The target was bacterial shikimate kinase.

Target sequence: MNIVLTGLRGSGKTQLGKNLAKKLKWKFVDSDNKIEKEEKKKIAKIVDLKGWEYFRAKESEVIAKIATLDNTVIATGGGAIIDKDNEIELKKNGKIIYLYRQPKDFIKYIKDDPNRAPLTNQETLEEEIAQLYKERNDRYIKSSNLIFHRTDDFDKDADELIQKLGLEV

Starting binder: MSEEEREEAIRSAEIILEEYKKFLERLIRRLEEVEDQIDEAEKSGDEDKLAELQEEEDALNDLIEMVMMLIEEQEEYLESIKNQ

Modelled complex:
Amino acid sequence: MNIVLTGLRGSGKTQLGKNLAKKLKWKFVDSDNKIEKEEKKKIAKIVDLKGWEYFRAKESEVIAKIATLDNTVIATGGGAIIDKDNEIELKKNGKIIYLYRQPKDFIKYIKDDPNRAPLTNQETLEEEIAQLYKERNDRYIKSSNLIFHRTDDFDKDADELIQKLGLEV
Amino acid sequence: MSEEEREEAIRSAEIILEEYKKFLERLIRRLEEVEDQIDEAEKSGDEDKLAELQEEEDALNDLIEMVMMLIEEQEEYLESIKNQ
């Protein structure tokens, strides 16, 4: 079986995923890193040169490949699970674990930039960010087999997750 | 929608997209500053400052990802109205 970690970039997917894989003596794979290695470019450059549609197609190709692995901890890119086909592929041999963290004060970075020129639609940006955060959170919940509440201790979190999944070290 | 309304919608969407891209650039620069400050706090052994900075780093990473998604949605919208 595989363990698939989902959540935003700040959820600790990579650090927890590496710790978890080490404890299980499993492989660790990061889907974004695998895309970058295959394309020999950073994701931002891929999107700049070839567009989002191309990137999402490559992402789905990589997901389909890594979903067939076994005894692997898979960290996904934050947008990967939005595609239902990616969710279906990953669940064929894996459990999807949403790494949940309570929202932090990140909204203040929208309002508290003292060198920022006024935006003509600043309140719209704040509303779009808040709405997108809620939609992303709801999607991660709906796609998950388990919602895991992160702490500040990756080692303890890995032990707790192993226990919750009934896995042996 | 009339041709004039479509042209105005395109101009408005391009303005919004450029504002998102400028904001993303500022967030990335702030993240780089925070990462440098994390390196300094690690060397000095200031654990309270390190924890504070790591929380900021996590928040900035979340926000950067969401702004990148807004840019993706705005580019898709812009392409859709250009092809009408």

None of these binders was made or assayed; all structures and outcomes are computed predictions.

## Design 1: F23W/E72R

In the starting binder, which served as the first reference, Phe23 on helix 1 packed against target Ile110 and Leu125, while Glu72 on helix 2 lay against target Trp52 and formed a salt bridge with Arg56. F23W/E72R ranked lower. Trp23 hydrogen-bonded to target Asp113 but left Ile110, and Arg72 put a positive charge beside target Arg56. That repulsion may have contributed.

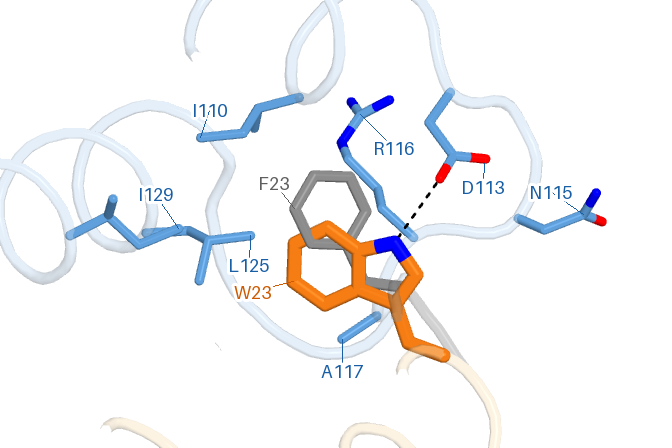
F23W near target Ile110, Asp113, Arg116 and Leu125, with the old side chain gray, the new one orange and target residues blue. The close-ups each come from a single predicted structure, whose polar contacts are dashed; the description keeps to bonds found in a majority of the models.

## Design 2: L60I/M66Y/V67Y

On helix 2, Leu60 rested on target Tyr109, Met66 sat among target Phe106, Ile129 and Tyr133, and Val67 grazed Ile129. The triple mutant was a poorer predicted binder. The pose shifted, Ile60 lost steady contact, and the tyrosines met target Glu128, Leu132 and Glu135. Tyr66 may have been too bulky for the methionine's hydrophobic pocket.

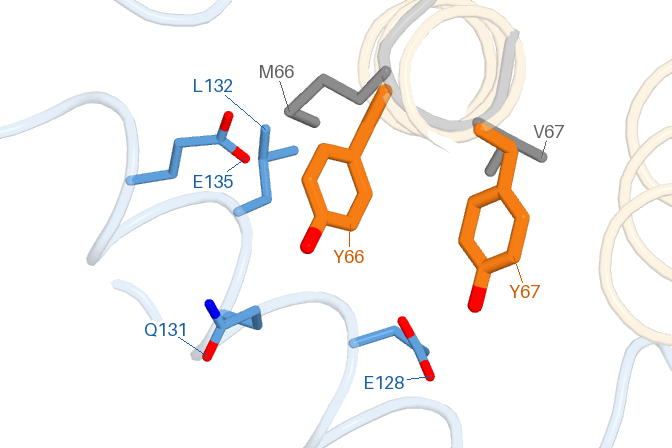
M66Y/V67Y near target Glu128, Leu132 and Glu135, with the old binder superposed on the new pose.

## Design 3: R26Q/E55M

Arg26 on helix 1 paired with target Asp113 but also lay close to the like-charged Arg116; Glu55 had no stable contact. R26Q/E55M ranked about level with the reference, which was retained. Gln26 packed on target Arg116 and hydrogen-bonded to the Ala117 backbone, while Met55 only brushed the target. Losing an attraction and a repulsion together may have evened out.

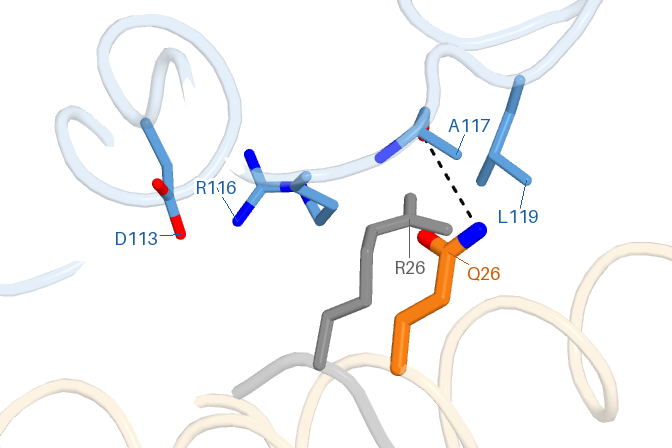
R26Q beside target Asp113, Arg116 and Ala117.

## Design 4: E65N/M68Q

Glu65 on helix 2 packed against target Leu8 and Arg9, hydrogen-bonded to the Arg9 and Gly78 backbones, and formed a salt bridge with Arg136. Met68 touched target Trp52. By the model, E65N/M68Q was far less likely to bind. It could not be placed reliably. Asparagine, shorter and neutral, probably could not replace the carboxylate, although the effect of M68Q was not separated.

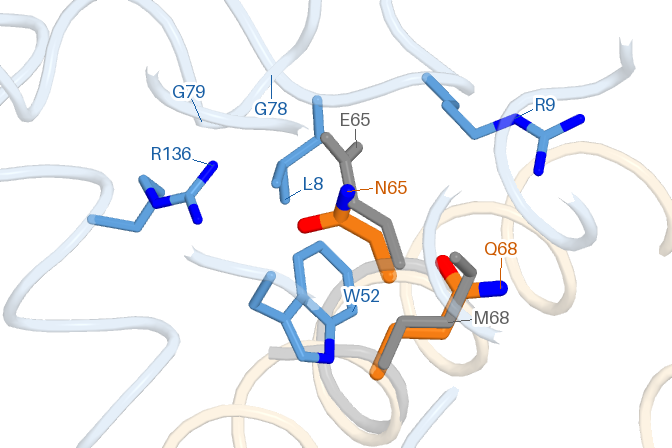
E65N/M68Q superposed on the earlier design's pose, near target Arg9, Trp52, Gly78 and Arg136.

## Design 5: E75M

Glu75, late in helix 2, made only glancing contact with target Trp52. With E75M, the ranking was essentially unchanged and the reference stayed. Met75 did pack on the indole ring, but this peripheral contact apparently added little.

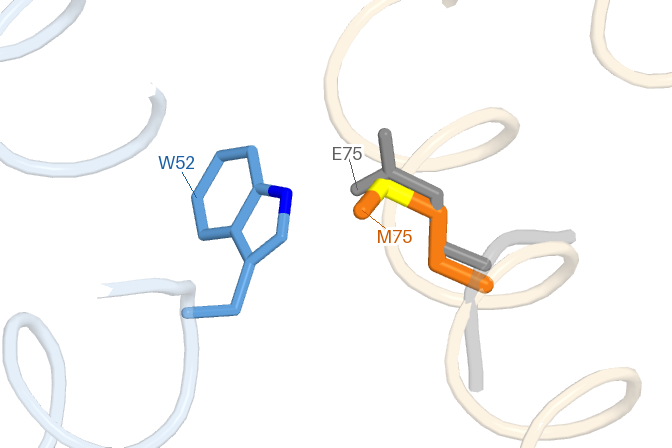
E75M next to target Trp52.

## Design 6: D58I/E65L

These mutations replaced Asp58, which paired with target Arg101, and Glu65, which engaged target Arg136 and the loop backbones. The result was a much poorer predicted binder, with no dependable pose. Hydrocarbon side chains can neither accept hydrogen bonds nor balance arginine charges, which likely mattered here.

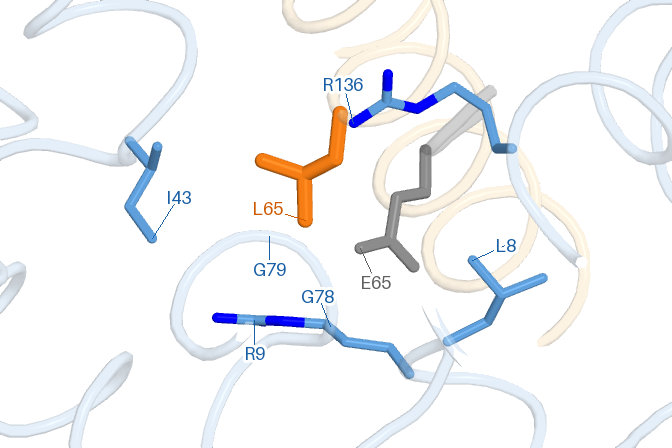
E65L with target Leu8, Arg9, Gly78 and Arg136.

## Design 7: D58E/E65R

Here the partner of target Arg101 was lengthened, and the partner of target Arg136 was reversed in charge. D58E/E65R ranked far lower, and its placement was uncertain. Since position 58 remained acidic, the likelier cause was putting arginine in a site suited to an anion.

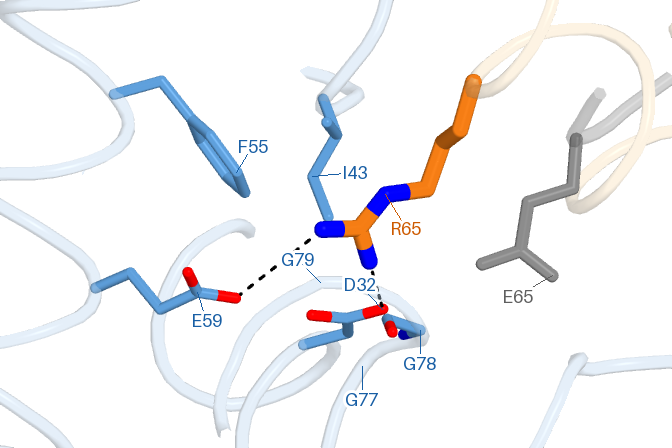
E65R with target Asp32, Glu59, Gly78 and Gly79.

## Design 8: E72L/E73D

Glu72 contacted target Trp52 and Arg56, and Glu73 sat near the like-charged target Glu135. The model rated E72L/E73D less likely to bind. Leu72 still packed on Trp52, and Asp73 made no lasting contact. Losing the Arg56 salt bridge may have outweighed any relief of repulsion.

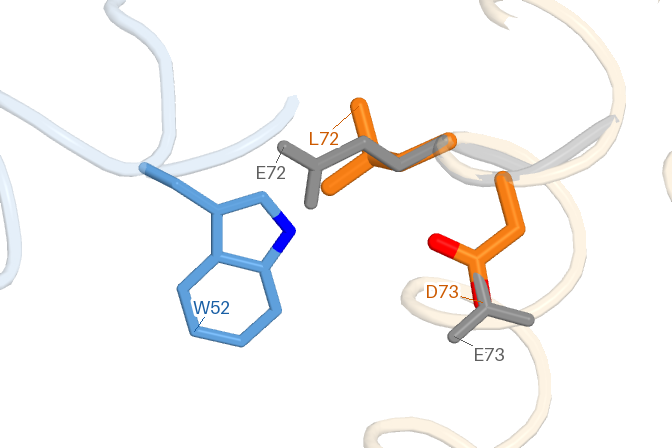
E72L/E73D near target Trp52, with the old binder overlaid on the new pose.

## Design 9: R26Y

Arg26, lying against target Asp113 and Arg116, was changed alone. R26Y was a better predicted binder and became the reference. Tyr26 packed on both residues and hydrogen-bonded to Asp113, while binder Glu19 gained hydrogen bonds to target Thr120. Tyrosine probably helped by removing the repulsion while keeping the Asp113 contact, which glutamine had lost.

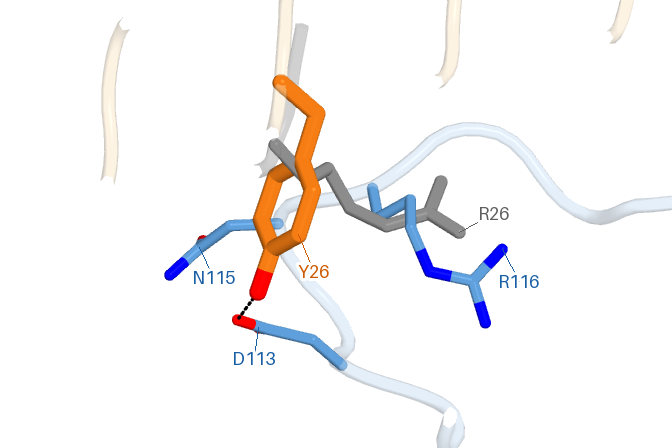
R26Y beside target Asp113, Asn115 and Arg116.

## Design 10: D62Y/L70S/E72A

Asp62 on helix 2 touched target Leu8 and Phe106, hydrogen-bonded to the Gly10 backbone and paired with Lys104. Leu70 packed on target Glu128 and Leu132, and Glu72 paired with target Arg56. The combination fell far below the reference in rank, and no trustworthy pose emerged. Two carboxylates and a hydrophobic contact were removed together, so no single cause could be assigned.

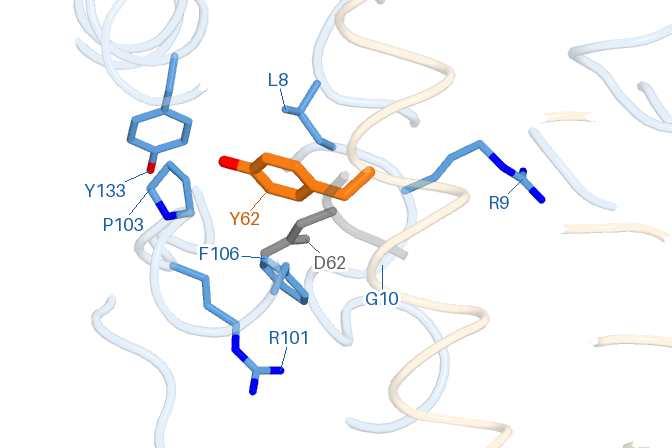
D62Y among target Leu8, Gly10, Arg101 and Phe106.

## Design 11: D62G

This time Asp62, the partner of target Gly10 and Lys104, was replaced by itself. D62G was less likely to bind, by the model. Gly62 just skimmed target Arg9 and Gly10. The lost polar contacts probably accounted for this, though glycine can also destabilize a helix.

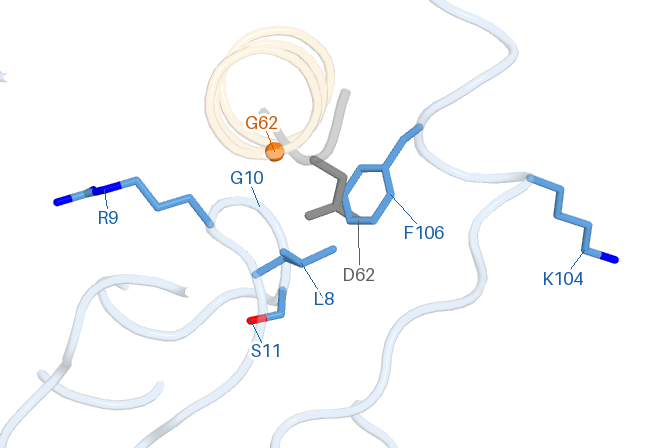
D62G near target Leu8, Arg9, Gly10 and Lys104.

## Design 12: M66F/E72F

Met66 packed among target Phe106, Ile129, Leu132 and Tyr133, and Glu72 held its salt bridge to target Arg56. M66F/E72F made a far poorer predicted binder. Both rings found packing partners, but the pose moved, Phe66 left target Phe106, and binder Glu19 lost target Thr120. As with tyrosine, a ring at 66 may have fitted badly, here compounded by the missing charge at 72.

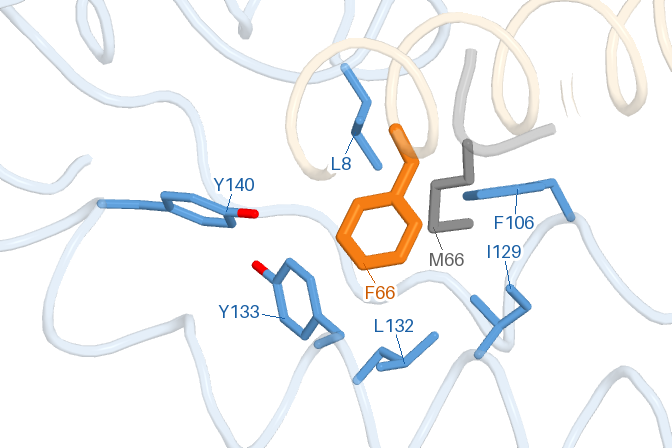
M66F among target Phe106, Ile129, Leu132, Tyr133 and Tyr140.

## Design 13: A59D/E76Y

Ala59 on helix 2 lay against target Lys104 and Tyr109; Glu76 had no consistent contact. A59D/E76Y ranked higher and was carried forward. Asp59 formed a salt bridge with target Arg101 and hydrogen bonds to the Lys104 and Asp105 backbones, while Tyr76 made no steady contact. The new carboxylate was the more plausible cause, though it was not tried alone.

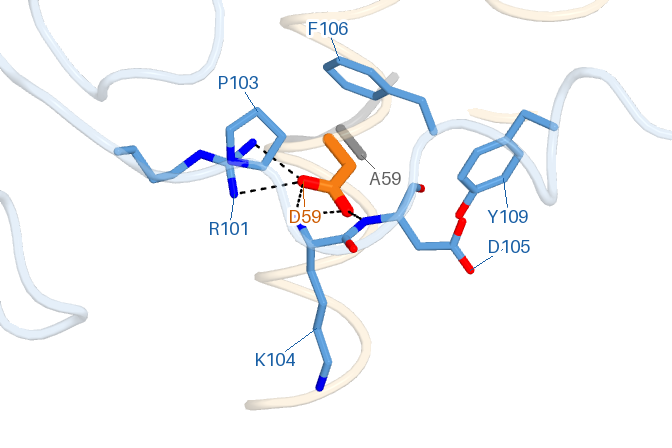
A59D beside target Arg101, Pro103, Lys104 and Asp105.

## Design 14: D58E/D59H/E65S

Asp58 now paired with target Arg150, Asp59 with target Arg101, and Glu65 with target Arg136. With all three mutated, the design was a poorer predicted binder. Glu58 turned to target Arg9, His59 packed on Gly10 and Lys104 without the earlier hydrogen bonds, and Ser65 scarcely reached Arg136. Removing two acids from this basic surface probably explained the drop.

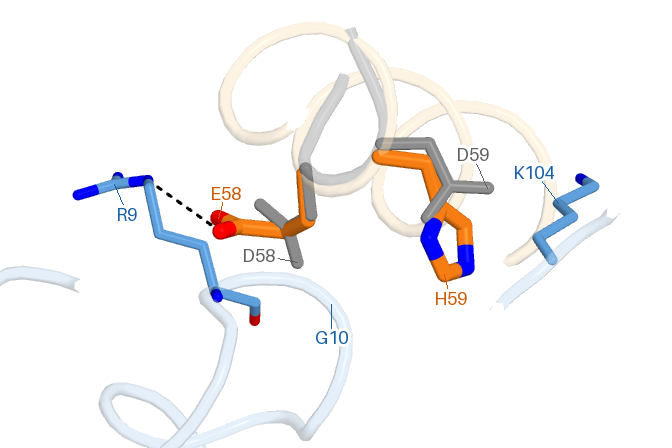
D58E/D59H near target Arg9, Gly10 and Lys104, with the old binder superposed on the new pose.

## Design 15: E19R/M66I

Glu19 on helix 1 packed on target Leu119 and hydrogen-bonded to Thr120, and Met66 occupied the hydrophobic pocket. The model judged E19R/M66I more likely to bind, making it the new reference. Ile66 contacted target Phe106, Ile129, Leu132 and Tyr133. Arg19 only packed on target Ala117, and binder Tyr26 lost its hydrogen bond to target Asp113. A compact branched side chain may have suited the pocket, but neither mutation was isolated.

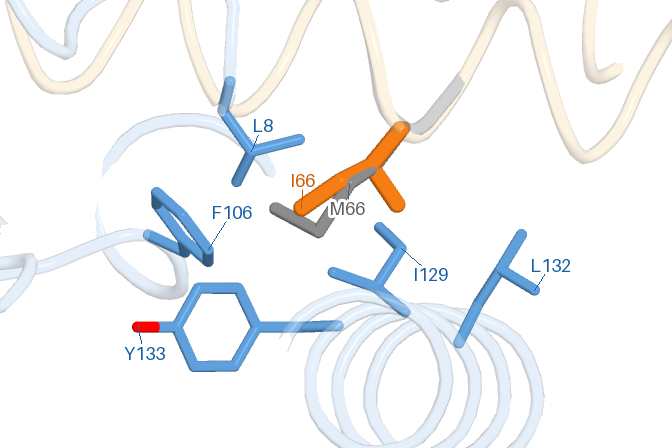
M66I among target Leu8, Phe106, Ile129, Leu132 and Tyr133.

## Design 16: L27F/E56H

Leu27 on helix 1 lightly touched target Tyr109, and Glu56 on helix 2 formed a salt bridge with target Lys108. L27F/E56H ranked much lower. Phe27 packed on target Ile110 and His56 on Tyr109, while binder Phe23 lost target Tyr109 and Asp113. The missing salt bridge and rearranged helix 1 contacts may both have contributed, though they did not clearly explain so large a drop.

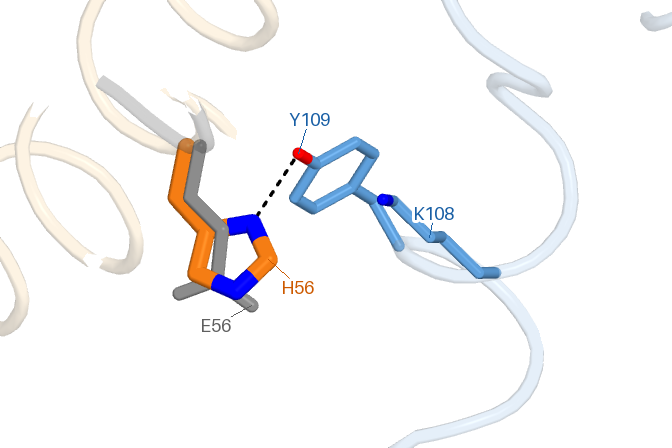
E56H near target Lys108 and Tyr109.

## Design 17: E8R/N61E/M69G

Glu8 had no stable target contact, Asn61 hydrogen-bonded to target Arg9, and Met69 packed on target Leu132 and Arg136. This design was a better predicted binder and replaced the reference. Glu61 formed a salt bridge with target Arg9, Arg8 remained unengaged, and Gly69 gave up most of its packing as binder Ile66 reached target Arg136. The added charge pair was a plausible, unisolated source of the gain.

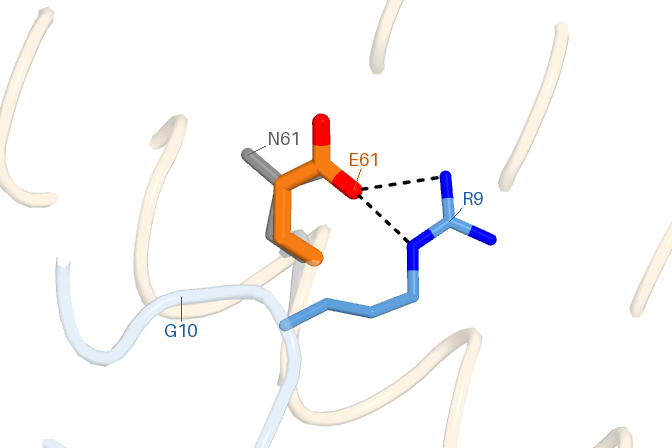
N61E beside target Arg9 and Gly10.

## Overall result

Design 17 was the best overall, ranking far above the start with a confidently predicted interface. It carried E8R/E19R/R26Y/A59D/N61E/M66I/M69G/E76Y.

Final binder: MSEEERERAIRSAEIILERYKKFLEYLIRRLEEVEDQIDEAEKSGDEDKLAELQEEEDDLEDLIEIVMGLIEEQEYYLESIKNQ

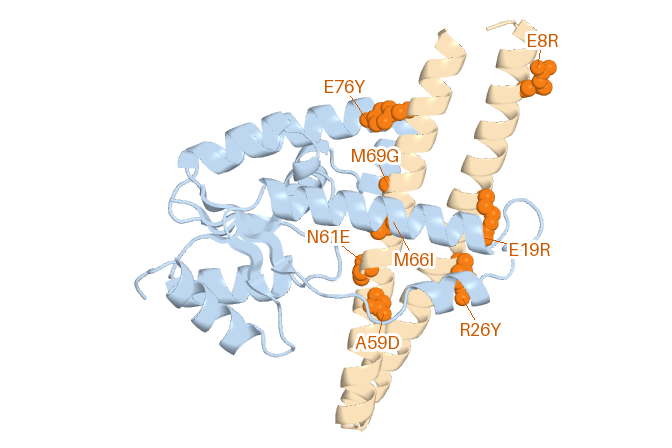
The final complex, with the target pale blue, the binder pale orange and side chains that differ from the start as orange spheres.

## What the predictions favored

The predictions favored an acidic face on binder helix 2. In the final model, Glu65 engaged target Arg136 and the backbones of Arg9, Gly78 and Gly79, and every design replacing it ranked lower. Binder Asp58, Asp59, Glu61 and Asp62 met target Arg9, Arg101, Arg150 and nearby backbone groups. Flanking them, binder Glu56 paired with target Lys108, and binder Glu72 with target Arg56. Of these acids, only Asp62 was changed in isolation.

Beside these charges, the model favored aliphatic packing: binder Leu63, Ile66 and Leu70 covered target Phe106, Ile129, Leu132 and Tyr133. On helix 1, binder Phe23 packed on target Tyr109, Ile110 and Leu125, and tyrosine outranked arginine at 26, against the target's Asp113 loop.

The changes to avoid, by these predictions, were neutral or positive replacements for the central acids and aromatic rings at binder position 66, both of which featured in lower-ranked designs. Extra hydrophobic contact at position 75 brought no evident benefit.